# Antibody side chains at an acidic loop of F420H2 oxidase

The surface this antibody Fv covers on coenzyme F420H2 oxidase (FprA) from Methanobrevibacter arboriphilus spans a helix, a strand bearing methionine and phenylalanine, and two loops, one of them strongly acidic.

Target sequence: VTIVYDTMHYSTQKMAHEIAEGIMAEGYDVEMFFLHEDERSEIVKSILDSKAIAIGAPTINDEPYPSIGDLMYYLKGLRFERTGIKRKAVTFGSMGGKGGTPASLGKDLGEYGFDVVDTCEVYYVPDEEENKACFKLGQKLVEEAKKI

Starting Fv: VH: QVQLVQSGAEVKKPGASVKVSCKASGYTFTHYRIHWVRQAPGQGLEWMGKINPSSGSTNYAPRLQDRVTMTRDTSTSTVYMELSSLRSEDTAVYYCARVYYMGSGFDYWGQGTTVTVSS VL: DVVMTQSPLSLPVTLGQPASISCKSSQSLVYSVGKTYLNWFQQRPGQSPRRLIYEVSNLDSGVPDRFSGSGSGTDFTLKISRVEAEDVGVYYCMQGTHRPYTFGQGTRLEIK

Folding the sequences together gives this model.
């Protein structure tokens, strides 16, 4: 399972960690990538080798985050619908205003050939219940990926 | 309680290799990158590189990239740094250090491993 | 590589007096809007380095509030409002914006 995220603050990283804990609790390995630090070619390779992905980004009021846009552009061009495998996906993120980034990313991934099974979005910093929800999201992602 | 515990001091001859271990505890090993930083006697700090423990991906300082190799073992929560073709100027204390978030520096450091390279 | 230049390199200070250390980078340390990865470390004699300040001005946990950081772009400052005996050591700035990450040459703080 591959988790890829971008964040301007620590909140989306906290969510990614909880999703990863949920996946690992089910006995599966996770490769985690941070878009600001990791090379895009390695991220794409990991996604191609995976049956399940989680993609996260914050909703930032009018602020661009070109790394996530660049990744989504590459994924569009790879034509995942042609691989014969419908990979499972979840999206996640934090927001400080109106939100909507996880839903938007999910819509795009669906168009690219992924089966988006759920999303998770929190205000600012996830609380204890939202951390549990992220943990369960990781478990659900693996559960759905086992059906492939 | 986060801890990074390094292997013991080493004495090496020029041309040899050294492999220093760094065992992490008190947190989920695969969540945070481990970096290596060295300090020659009486000198400042030099960043050597980093490893993503979840994927094994590495990034090395250009000055060292042809001599340094970083690996990890997720089953033992241990990172290794190997430096080959040792020279006397590689004599230093070698530190592993954890990064919580990107370039915000190192929140936990190992105790350091002294490597002495002498003829 | 980004060159980090500290001044002074040696800083003798009377107990209880303020101290100020400058760090200048050869390139802007702004990574993206709102993020500048300029960090400060303290190394006491015989010990591993310890982070004092991350991202210009944020005090690390357990660091006394007599320490403060400021600056922007290429010019940064670490201040100690009242130097105590335990503050003896070498202080490094470090940039984490550009690879390879680089440190300043260090400022040795001593009590005179």

All structures and outcomes here come from computation, with nothing measured experimentally. Binder residues always carry VH or VL, and unprefixed residues belong to the target. Numbering is sequential along each chain. Each round is compared with the parent, meaning the best design so far.

## Around the target's Met8 loop

In round 1, with VH p.Tyr101Phe / VL p.Val33Phe in place, the Fv is predicted to bind about as well as the parent. Without its hydroxyl, VH Phe101 loses the hydrogen bond to the Thr7 backbone. It also leaves Phe34, lying along Thr7 to Tyr10 and Gln13. VL Phe33 rests against Met8, Ile60 and Tyr65, where valine only grazes Met8. Gains and losses may cancel, and the parent stays.

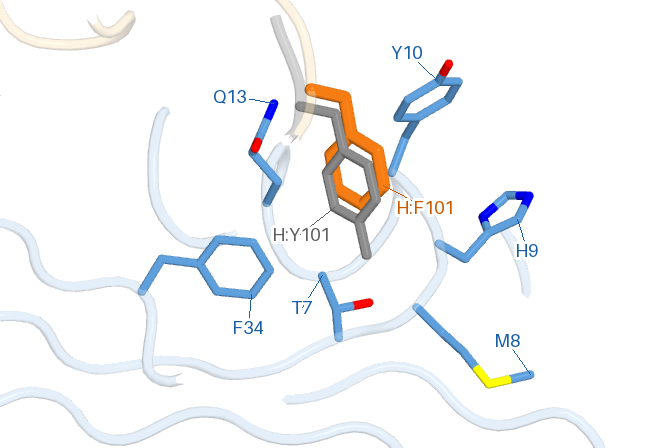
VH p.Tyr101Phe near Thr7, Tyr10 and Phe34, with the old side chain gray, the new one orange and target residues blue. In every panel, a dashed line is a polar contact in that particular model; some don't hold up in repeat predictions, and the text doesn't count them.

Round 2 tries VL p.Glu55Met / VL p.Tyr101Pro, which in silico should leave affinity about unchanged. VL Glu55's hydrogen bond to Tyr10 goes, as does VL Tyr101's faint contact with Glu37, and neither replacement engages the target steadily. Those contacts seem dispensable, or are offset by shifts elsewhere. Neither substitution is kept.

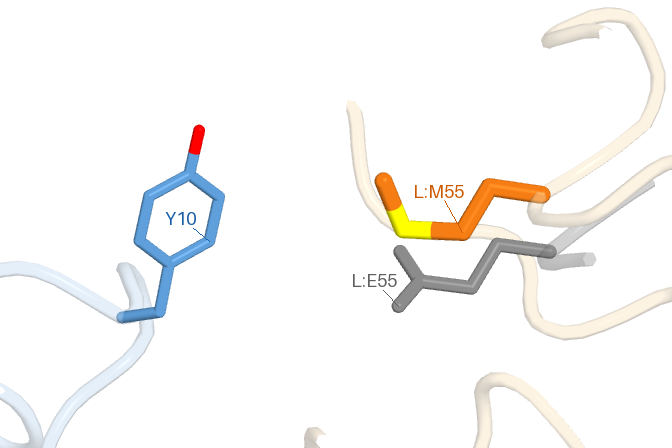
VL p.Glu55Met beside Tyr10.

Round 3, VH p.Asn59Lys / VL p.Val33Tyr, is predicted to enhance affinity over the parent. VL Tyr33 turns a glancing contact with Met8 into real packing. VH Lys59 just reaches Glu39, whereas the asparagine has no lasting partner. VH Arg33 loses its salt bridge to Glu37. Either extra burial or positive charge near the acidic loop could explain the gain, and both substitutions carry forward.

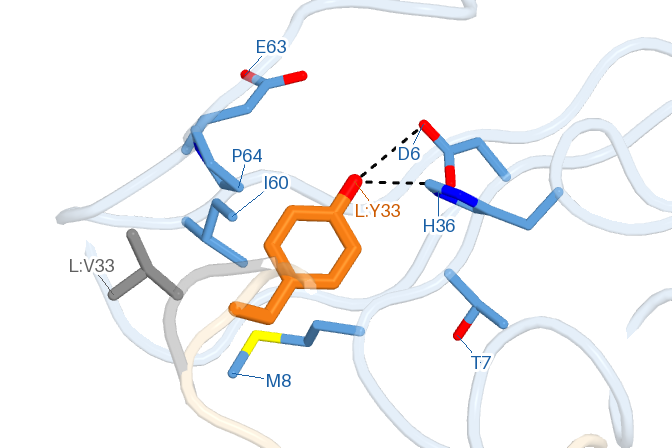
VL p.Val33Tyr near Met8, His36 and Ile60.

With round 4's VL p.Tyr31Ile / VL p.Tyr33Val, the Fv is expected to bind far worse. In the parent, VL Tyr31 leans on His36 and hydrogen-bonds to it, while VL Tyr33 covers Met8. Short branched side chains probably cannot reach as far, but the variant cannot be placed reliably, so its contacts are unknown. The parent stands.

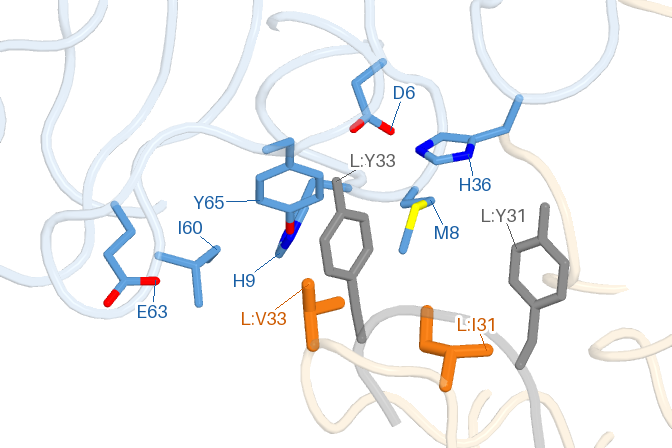
VL p.Tyr31Ile / VL p.Tyr33Val with Met8, His36 and Ile60.

## The target's strand and neighbouring Glu37

Round 5's VH p.Lys50His / VH p.Met102Lys should, by computation, lower affinity sharply. VH His50 offers Glu37 a hydrogen bond in place of a salt bridge. VH Lys102 forms its own bridge to Glu37 and stays on Phe34, but lacks methionine's packing against His36. Moving the charge into a partly nonpolar spot may carry a desolvation cost, though either substitution could be responsible. Both are dropped.

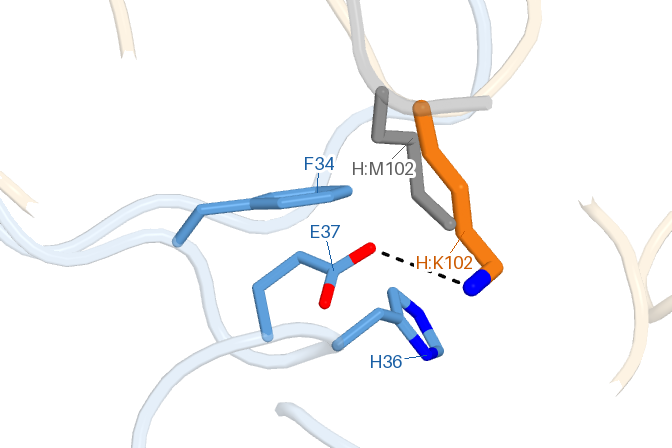
VH p.Met102Lys beside Phe34, His36 and Glu37.

Round 6, VH p.Ser54Asn, is predicted to reduce affinity greatly. VH Ser54 sits against Glu31 and Met32 and hydrogen-bonds to the Met32 backbone. No dependable arrangement emerges for the variant, but such a close approach to a strand probably leaves little room for an amide. Serine stays.

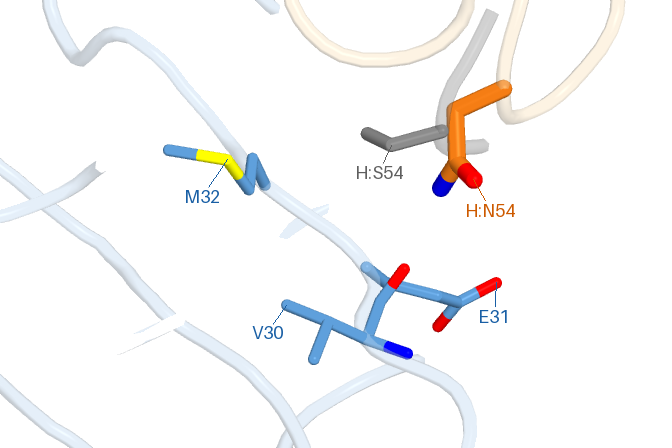
VH p.Ser54Asn with Val30, Glu31 and Met32.

With VH p.Ser54Thr in round 7, modelled binding is also far worse than the parent's. Threonine retains the hydroxyl that serine presents to Met32, yet the complex is again too uncertain to interpret. Together, these rounds suggest that even an extra methyl is too much here, and the parent is unchanged.

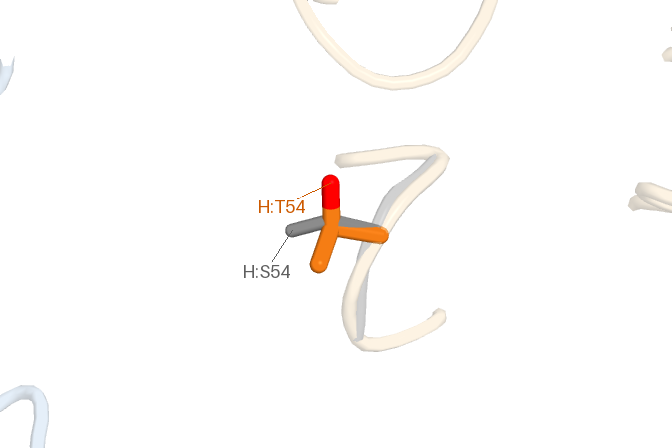
VH p.Ser54Thr, with the parent superposed on the variant's pose.

## Along the acidic loop

In silico, round 8's VH p.Lys50Arg / VH p.Met102Trp should raise affinity. Where lysine pairs only with Glu37, VH Arg50 lies against it and bridges to Asp38 too, as a broad guanidinium group can. VH Trp102 puts a large ring against Phe34 and Glu37, though without methionine's His36 contact in this model. Their contributions cannot be separated, and both join the parent.

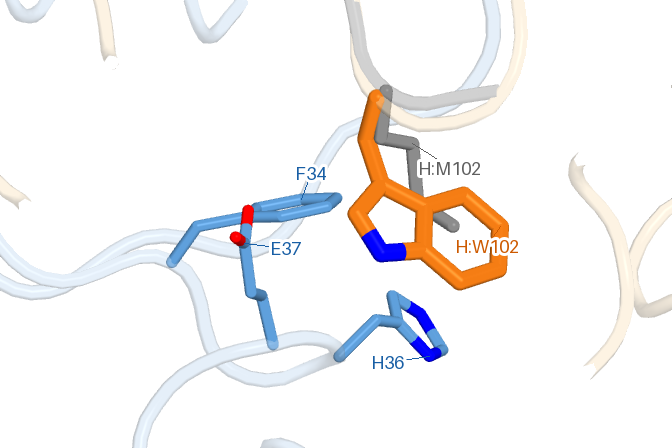
VH p.Met102Trp beside Phe34, His36 and Glu37.

Round 9, VH p.Ser57Glu, is predicted to reduce affinity severely. Serine's hydrogen bond to Glu42 disappears. The glutamate finds the Glu39 backbone but brings its negative charge close to Asp38, so repulsion is the likely problem. Farther away, VH His31 and VH Tyr100 lose hydrogen bonds to the helix. The substitution is discarded.

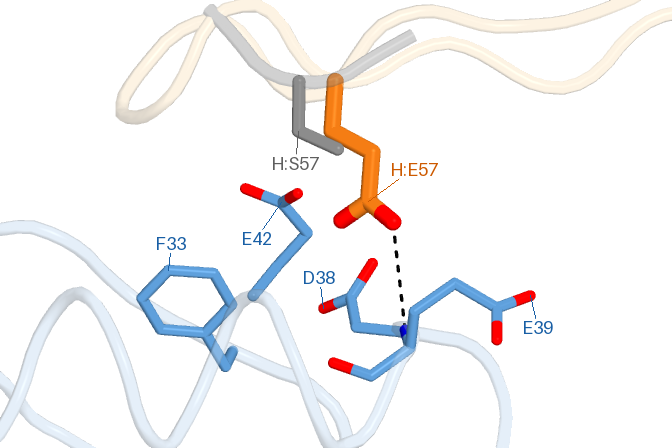
VH p.Ser57Glu among Asp38, Glu39 and Glu42.

In round 10, with VH p.Arg33Trp in place, the Fv is expected to bind about the same. Arginine's salt bridges to Glu37 and Asp38 give way to ring packing on Phe34 and Glu37. Nonpolar contact apparently makes up for the lost charge pairing, and the parent is retained.

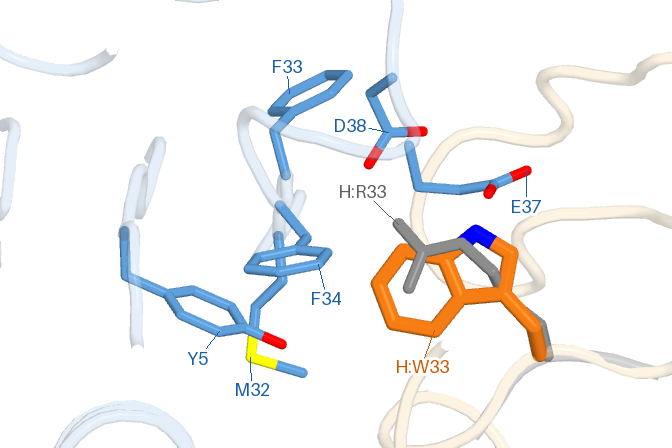
VH p.Arg33Trp near Phe34, Glu37 and Asp38.

Round 11's VH p.Arg33Tyr should raise computed affinity. Tyrosine also gives up the salt bridges, but nestles against Phe34, Glu37 and Asp38 while hydrogen-bonding to Asp38 and the Phe34 backbone. It seems to combine the packing of tryptophan with polar anchoring like arginine's, helped by a hydroxyl that can both donate and accept. This becomes the parent.

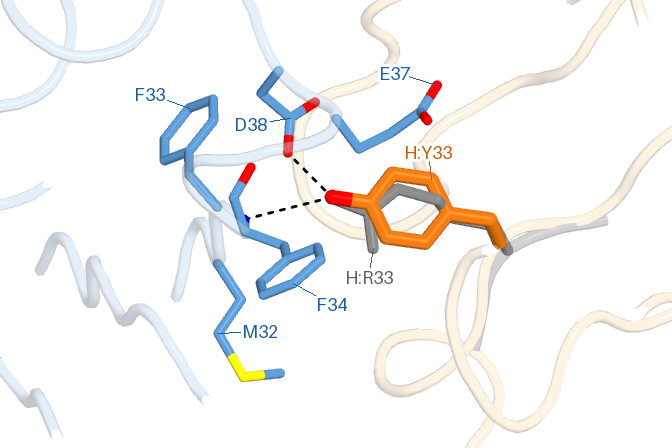
VH p.Arg33Tyr near Phe34, Glu37 and Asp38.

Round 12, VH p.Arg50Leu, is predicted to reduce affinity by a wide margin. Leucine merely brushes Glu37, losing the salt bridges to Glu37 and Asp38 and the hydrogen bond to the Glu37 backbone. VH Ser54 and VH Ser55 also slip off Glu31. The loop appears to need a long cationic partner here, consistent with round 5, and arginine stays.

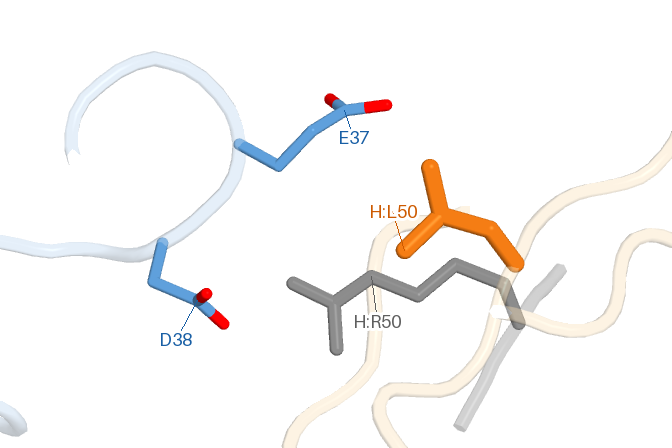
VH p.Arg50Leu opposite Glu37 and Asp38.

## Around the target's Phe34 and His36

With round 13's VH p.Tyr33Lys / VH p.Trp102Leu, predicted binding is far worse. VH Lys33 forms a salt bridge with Asp38 but loses tyrosine's hold on Phe34. VH Leu102 still meets Phe34 and His36, but lacks the packing and hydrogen bond that tryptophan gives Glu37 in this parent. Complementary charge seemingly cannot replace the fitted rings, although the loss cannot be assigned to either alone. Neither substitution is kept.

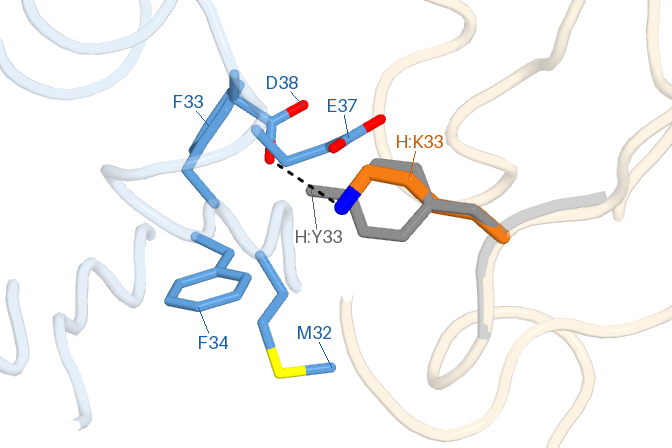
VH p.Tyr33Lys near Phe34, Glu37 and Asp38.

In silico, round 14's VL p.Tyr31Ser should lower affinity. Tyrosine's packing and hydrogen bond with His36 vanish, and serine finds no stable partner. VL Tyr33 picks up His36 and Asp6, apparently without compensating fully. As round 4 also suggests, reach probably matters here, and the parent stays.

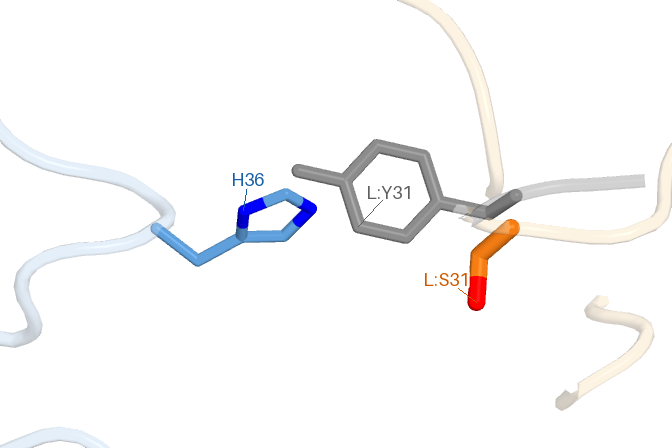
VL p.Tyr31Ser beside His36.

## The whole interface

The best design is the one from round 11, carrying VH p.Arg33Tyr / VH p.Lys50Arg / VH p.Asn59Lys / VH p.Met102Trp / VL p.Val33Tyr. It is predicted to bind far better than the start, with moderate confidence in the modelled interface.

Final Fv: VH: QVQLVQSGAEVKKPGASVKVSCKASGYTFTHYYIHWVRQAPGQGLEWMGRINPSSGSTKYAPRLQDRVTMTRDTSTSTVYMELSSLRSEDTAVYYCARVYYWGSGFDYWGQGTTVTVSS VL: DVVMTQSPLSLPVTLGQPASISCKSSQSLVYSYGKTYLNWFQQRPGQSPRRLIYEVSNLDSGVPDRFSGSGSGTDFTLKISRVEAEDVGVYYCMQGTHRPYTFGQGTRLEIK

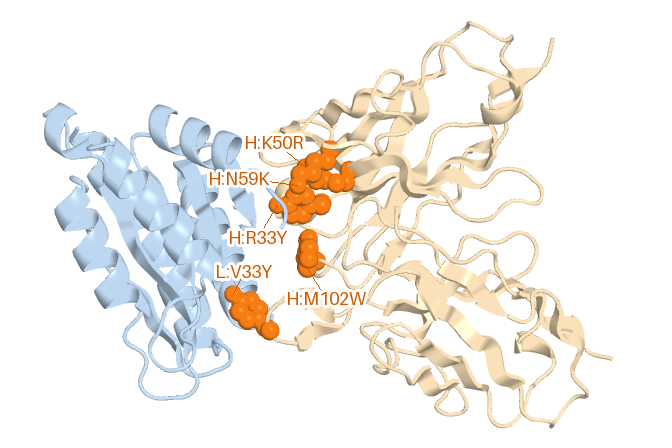
The final complex, with the target pale blue, the binder pale orange and side chains that differ from the start as orange spheres.

The predictions favor long positive side chains facing the acidic loop: VH Arg50 for Glu37 and Asp38, supported in the final model by VH Lys59 at Glu39 and VL Arg99 at Glu37. Beside them, they favor aromatics that also hydrogen-bond, namely VH Tyr33, VH Trp102 and VL Tyr31 across Phe34 to Asp38. VL Tyr33 adds packing, ending up on Ile60, Tyr65 and Pro66. The support for VH Lys59, VH Trp102 and VL Tyr33 comes only from paired substitutions.

At the strand, the preference is for a small VH Ser54 bonded to the Met32 backbone. VH Thr28, VH His31, VH Tyr32 and VH Tyr100 hold the helix, though no round varies them. The changes to avoid are added bulk at VH 54, negative charge at VH 57, loss of the cation at VH 50, and a short side chain at VL 31.